Q: The surface this nanobody covers is mostly strands and adjoining loops of an MmpS family transport accessory protein from Sphingobacterium. Numbering runs sequentially along each chain.

Target: MKNLRNLSLILLSLTFTLSSCSKDDEPTPGSETKEVQYKIIGSTGVNISTIVYYDGDTPVSKTGNFGSEWTSEAKISTKTPMISANGMGPNDNSTLKAQIIVDGKVVKESAASTGKILQTNVSLF

Starting nanobody: QVQLVESGGGLVQAGGSLRLSCAASGSNANVFIMGWYRQAPGKQRELVAAIDVVENTKYADSVKGRFTLSRDNAKNTVYLQMNSLKPEDTAVYYCNVLGFGEYWGQGTQVTVSS

Folding the sequences together gives this model.
Amino acid sequence: MKNLRNLSLILLSLTFTLSSCSKDDEPTPGSETKEVQYKIIGSTGVNISTIVYYDGDTPVSKTGNFGSEWTSEAKISTKTPMISANGMGPNDNSTLKAQIIVDGKVVKESAASTGKILQTNVSLF
Amino acid sequence: QVQLVESGGGLVQAGGSLRLSCAASGSNANVFIMGWYRQAPGKQRELVAAIDVVENTKYADSVKGRFTLSRDNAKNTVYLQMNSLKPEDTAVYYCNVLGFGEYWGQGTQVTVSS
Repeated sequence: MKNLRNLSLILLSLTFTLSSCSKDDEPTPGSETKEVQYKIIGSTGVNISTIVYYDGDTPVSKTGNFGSEWTSEAKISTKTPMISANGMGPNDNSTLKAQIIVDGKVVKESAASTGKILQTNVSLF
Repeated sequence: QVQLVESGGGLVQAGGSLRLSCAASGSNANVFIMGWYRQAPGKQRELVAAIDVVENTKYADSVKGRFTLSRDNAKNTVYLQMNSLKPEDTAVYYCNVLGFGEYWGQGTQVTVSS
């Protein structure tokens, strides 16, 4: 039985603007490439250990001890703005969420995941 | 797809030790959080221990000081050393791996007799 948690892998592998077959699907200049900043936000005591996002066409994977908050470089150019992160929290009320920021404004934010073992993802495409 | 191979379960007397292993394999078997859950008859499945890629660990209160979780990142394998086993540790132990998806092992029985 498939688990809803597998959804983040499907989102990372999908380029499904192709499922739209209308004339209005022709990309416009500049609307396909976005300049974004990513942020991962955990509640107190959460440690973020894995972060995966796209920079251009290149998936970037970071591992380490990032603490409860992590922010990317200020401007990342990509046609695939998406990020996933994993962490562990001290209790069942711990949370983790992700944001995509454009021009200094949060334009998309994931629903907070909750628990001791945490995963979050968000995309803007 | 990630495949999980569990081993090390069995029957042991109270006070004894067992070591469980879970190896994750498959294309792109980069795994981020690995660990063990257990389920005793009539009870809900509970987290036993988890470890992330940089070896931070989390343990259930009931096993702290008795169980030790470690991982070998080169082999994508997690080990649960279970010492000072008690009858209440009797359960099916399930390997759990969180990578790009979530994967579960088939379970291995641990039985602790008094």

What holds them together?

A: Every structure and outcome here is computed, not measured. The binder's F32 rests on the target's T50 and N86, while its I33, L47 and A50 gather around target I117. CDR2 lies along target S49, T63, G64, N65 and M88, and CDR3 reaches V52 and R5.

Q: What does N56->S do in the binder's CDR2?

A: It is predicted to impair binding severely. N56 hydrogen-bonds to target N65, and with serine no reliable pose emerges. The shorter side chain may not reach.

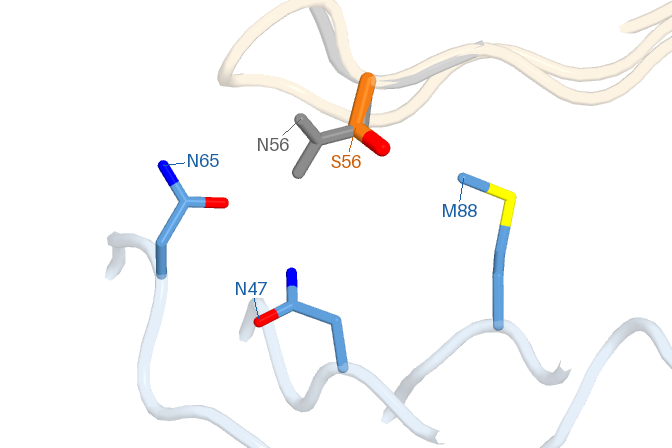
N56->S overlaid on the earlier pose near target N65 and M88, with the old side chain gray, the new orange and the target blue. The close-ups each come from a single predicted structure, whose polar contacts are dashed; the text goes by what most predictions agree on, which may be fewer bonds.

Q: And D52->N, in the same loop?

A: It is far inferior by the score. D52 lies against target S49 and M88, and the variant cannot be placed confidently. Since the shape hardly changes, the lost charge may matter.

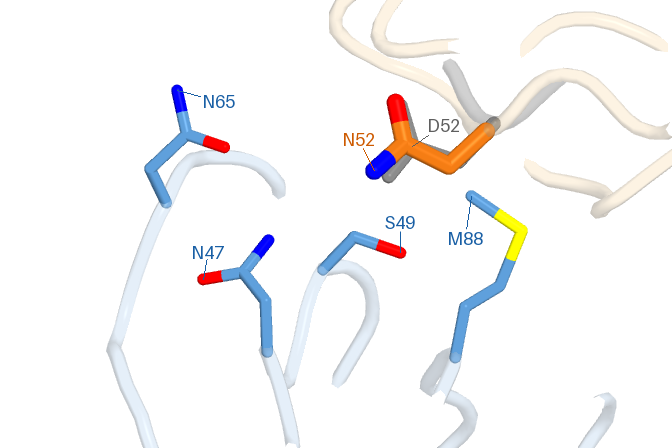
D52->N overlaid on the earlier pose near target S49 and M88.

Q: How about L98->N with E102->G in CDR3?

A: The pair is computed to be favorable and becomes the working design. Position 98 still only grazes target N86, I117 and Q119, and glycine gives up the salt bridge to R5. The pose shifts, bringing binder Y37 onto target I117. Neither substitution can be credited alone.

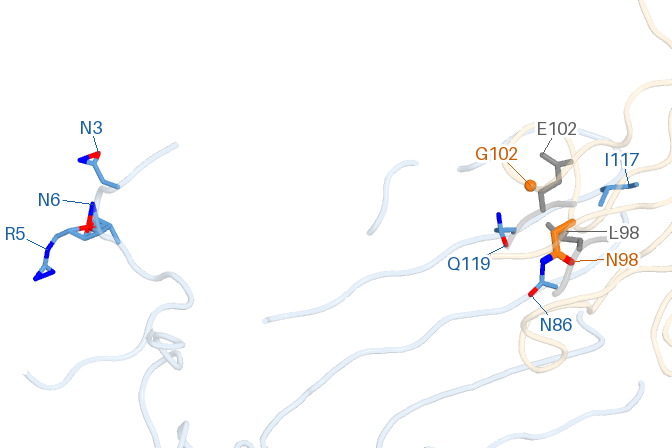
L98->N and E102->G with target R5, N86, I117 and Q119.

Q: The next step is N56->Q. What happens?

A: It is strongly unfavorable in the computation. The amide that bonded to target N65 now sits one carbon farther out, and no dependable pose is found. Length, as well as polarity, seems important here.

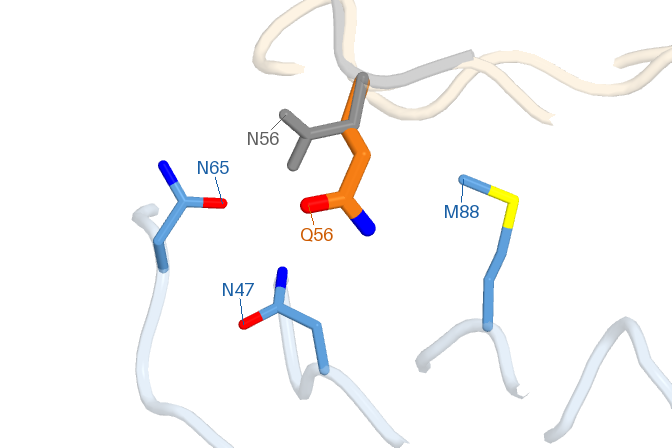
N56->Q overlaid on the earlier pose near target N65 and M88.

Q: What about I33->V in CDR1?

A: Predicted binding suffers badly. Isoleucine spans target N86, G87, M88 and I117, whereas valine keeps only I117 as the pose moves. It is probably too small to fill that space.

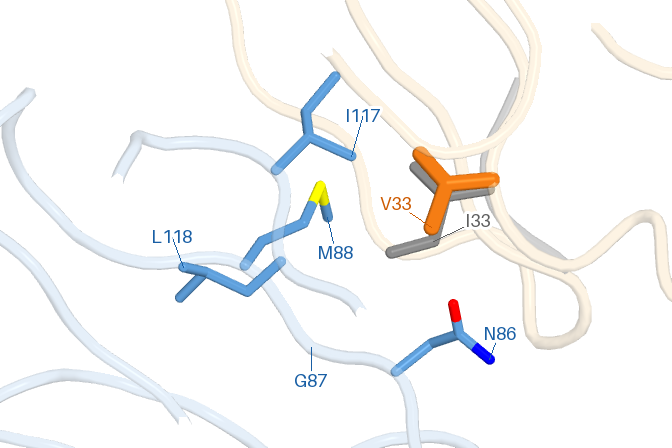
I33->V with target N86, G87, M88 and I117.

Q: And F32->T, I33->M, G99->F and G101->T together?

A: By the score, the set is much inferior. It replaces the CDR1 side chains on target T50, N86 and I117 and enlarges the CDR3 glycines skimming I117 and Q119. With no trustworthy pose, the cause cannot be singled out.

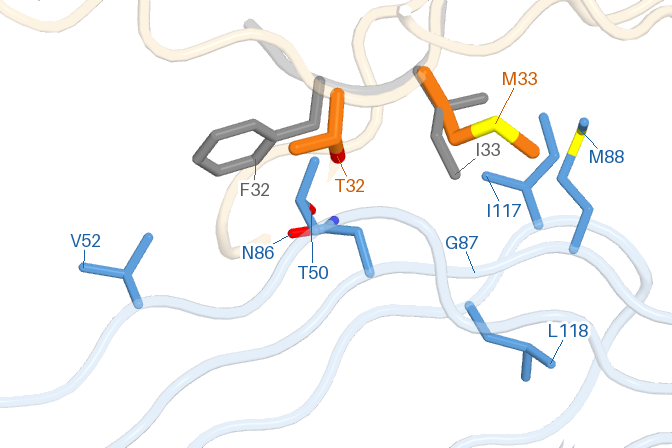
F32->T and I33->M overlaid on the earlier pose near target T50, N86 and I117.

Q: What does K58->L do in CDR2?

A: It is predicted to improve binding and is carried forward. Lysine touches target M88 and K116 and bonds to the G89 backbone; leucine keeps only K116. Binder V31 and I33 gain backbone hydrogen bonds to target T50 and N86, though Y37, L47 and D52 lose some packing. Removing a positive charge beside K116 plausibly helps.

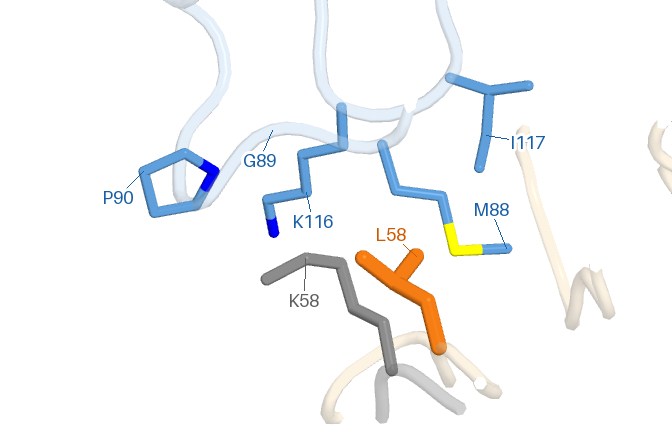
K58->L with target M88, G89 and K116.

Q: How does N98->T compare?

A: It is level by the score, so asparagine stays. Threonine still meets target I117 and Q119. The pose shifts, and binder residues 33 and 98 lose their backbone bonds to N86, perhaps offset by D52 regaining target M88.

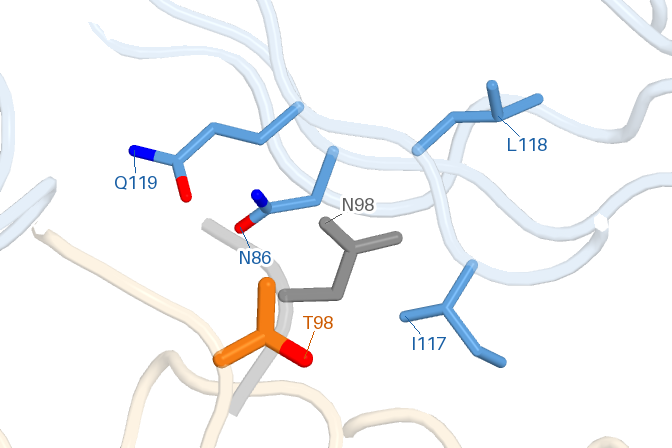
N98->T with target N86, I117 and Q119.

Q: And V53->S in CDR2 with N98->R?

A: The pair is computed to be neutral and is not kept. Serine retains target T63 and trades packing on S49 for hydrogen bonds to its backbone and to T50. Arginine keeps N86 and I117 but leaves Q119. New hydrogen bonds may merely replace those made with water.

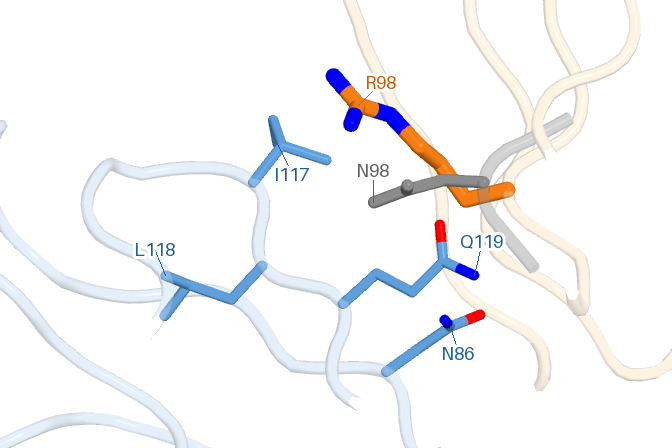
N98->R with target N86, I117 and Q119.

Q: What follows from D52->E with L58->Y?

A: They are predicted to impair binding greatly. Glutamate bonds to target S49 and tyrosine adds I117, but the pose shifts and binder I33, V54 and N56 lose target G87, G64 and N65, respectively. The larger side chains may displace CDR2.

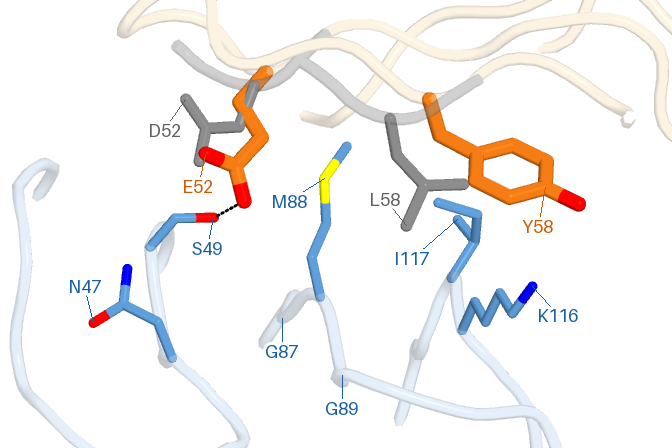
D52->E and L58->Y with target S49, M88, K116 and I117.

Q: How does F100->W fare in CDR3?

A: It is superior by the score and joins the working design. Phenylalanine touches target S84, yet tryptophan has no consistent partner. Binder L47 and D52 regain target K116 and M88, while the CDR1 backbone bonds disappear. These contacts do not explain the gain.

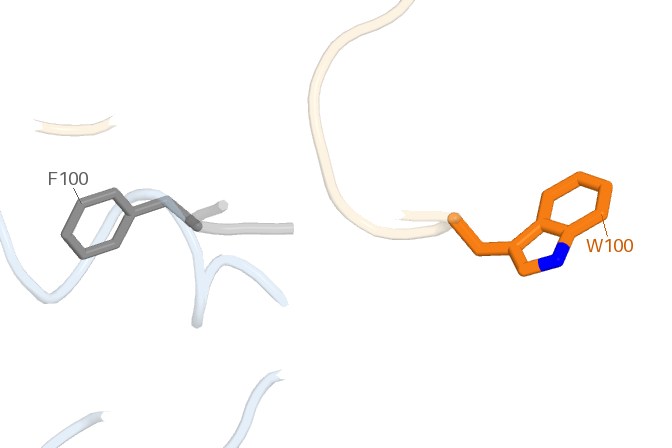
F100->W, with the old binder laid onto the new pose.

Q: What does N56->S do in this background?

A: It is computed to be very unfavorable. Serine only brushes target N65 and M88, and the hydrogen bond to N65 is gone, consistent with too short a reach.

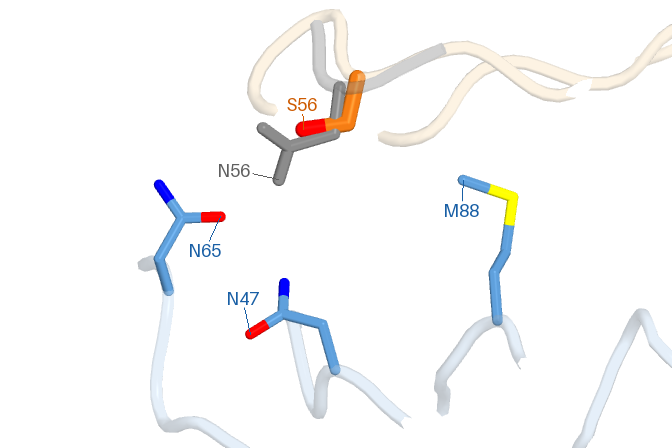
N56->S with target N65 and M88.

Q: What about N28->F and V31->K in CDR1, with N56->S and G102->E?

A: Together they are predicted to improve binding, and all are kept. Positions 28 and 31 previously had no stable contact. In a shifted pose, F28 covers target V52, P59 and S61, while K31 lies on S61 and T63 and its backbone bonds to T50. Binder F32 adds target V52 and S84, and I33 recovers its bond to N86. S56 loses N65, and E102 has no regular partner. The broader CDR1 footprint may compensate, though no substitution is isolated.

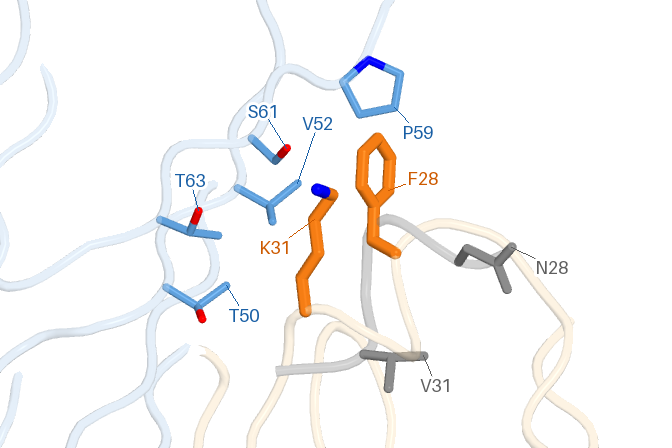
N28->F and V31->K with target T50, V52, P59, S61 and T63, the old binder laid onto the new pose.

Q: What comes of W100->L?

A: Predicted binding is about unchanged, and tryptophan stays. In the current pose it spreads over target V52, Y54, M82, I83 and S84. Leucine keeps only V52, and binder G99 loses its backbone bond to target N121. The broad ring contact appears dispensable.

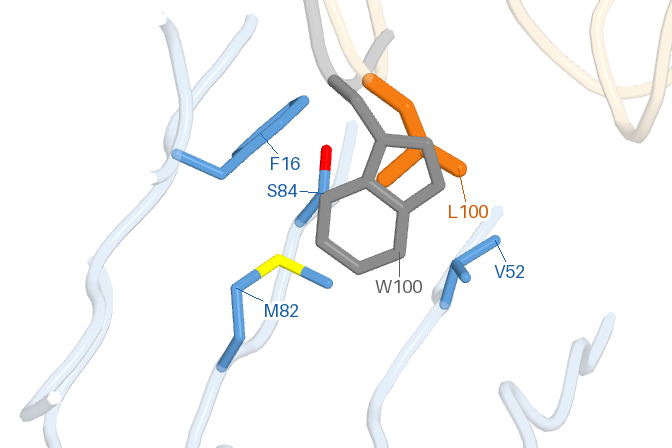
W100->L with target V52, M82 and S84, the old binder laid onto the new pose.

Q: And N98->I?

A: This step is far inferior by the score. Isoleucine keeps target Q119 and adds a backbone bond to N86, but binder F32, I33 and G99 lose target S84, G87 and N121, respectively. Since threonine and arginine were tolerated earlier, this spot may prefer polar side chains.

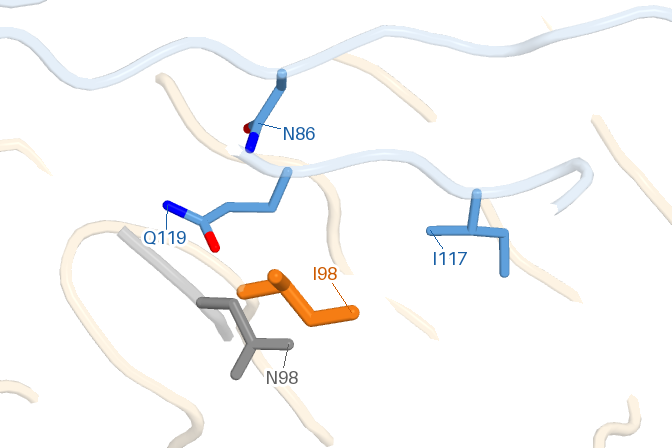
N98->I with target N86, I117 and Q119.

Q: What does K31->L do?

A: It is computed to be highly unfavorable. Leucine bonds through its backbone to target T50 and N86 but abandons S61 and T63. Binder F28 loses target S61, F32 loses V52 and G99 loses N121. Lysine's long, polar-tipped chain may better suit that hydroxyl-rich patch.

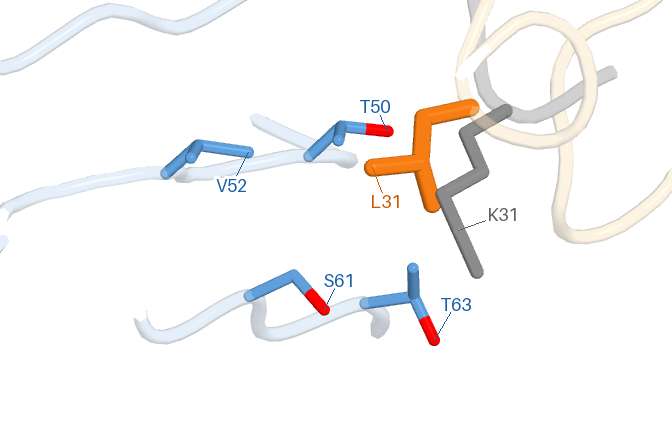
K31->L with target T50, S61 and T63, the old binder laid onto the new pose.

Q: And F28->Y with I33->L?

A: The pair is predicted to impair binding and is dropped. Tyrosine bonds to the backbone of target P59 but leaves V52, and leucine loses G87. Binder N98 gains a backbone bond to target N86, while G99 loses its bond to N121. Poorer packing at either position could be responsible.

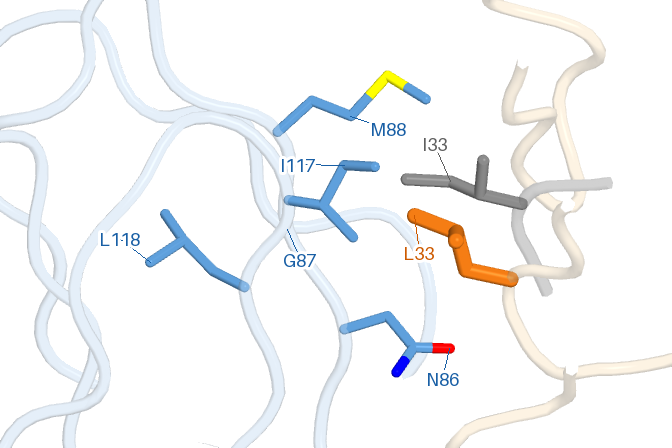
I33->L with target N86, G87, M88 and I117.

Q: Which design comes out best?

A: The one carrying N28->F, V31->K, N56->S, K58->L, L98->N and F100->W. It is far superior to the start by the score, with a confidently predicted interface.

Its sequence: QVQLVESGGGLVQAGGSLRLSCAASGSFANKFIMGWYRQAPGKQRELVAAIDVVESTLYADSVKGRFTLSRDNAKNTVYLQMNSLKPEDTAVYYCNVNGWGEYWGQGTQVTVSS

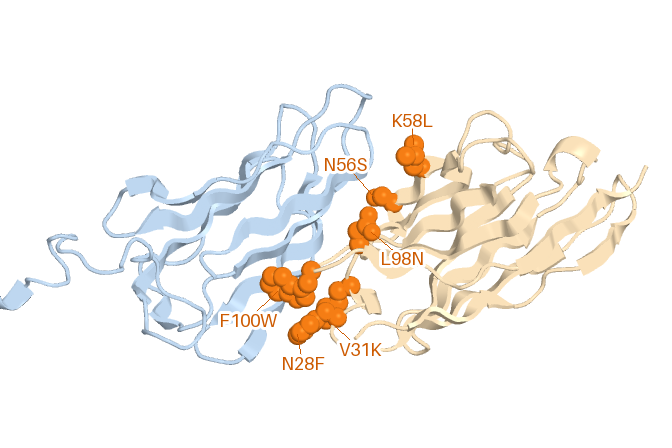
The whole final complex, target pale blue and binder pale orange, with side chains that differ from the start as orange spheres.

Q: What does this target want from a binder?

A: The predictions favor a CDR1 spread across its strands: aromatic F28 and F32 around target V52, lysine at 31 over S61 and T63, and isoleucine at 33 against N86, G87, M88 and I117. In CDR2 they favor aspartate at 52 beside target S49 and leucine at 58 beside K116. CDR3 does best with a polar residue at 98, near target Q119, and accepts tryptophan or leucine at 100.

They disfavor valine at 33, leucine at 31, asparagine at 52, isoleucine at 98, and enlarging 52 and 58 together. Replacing N56 alone is also unfavorable; serine there is tolerated only in the combination that remodels CDR1.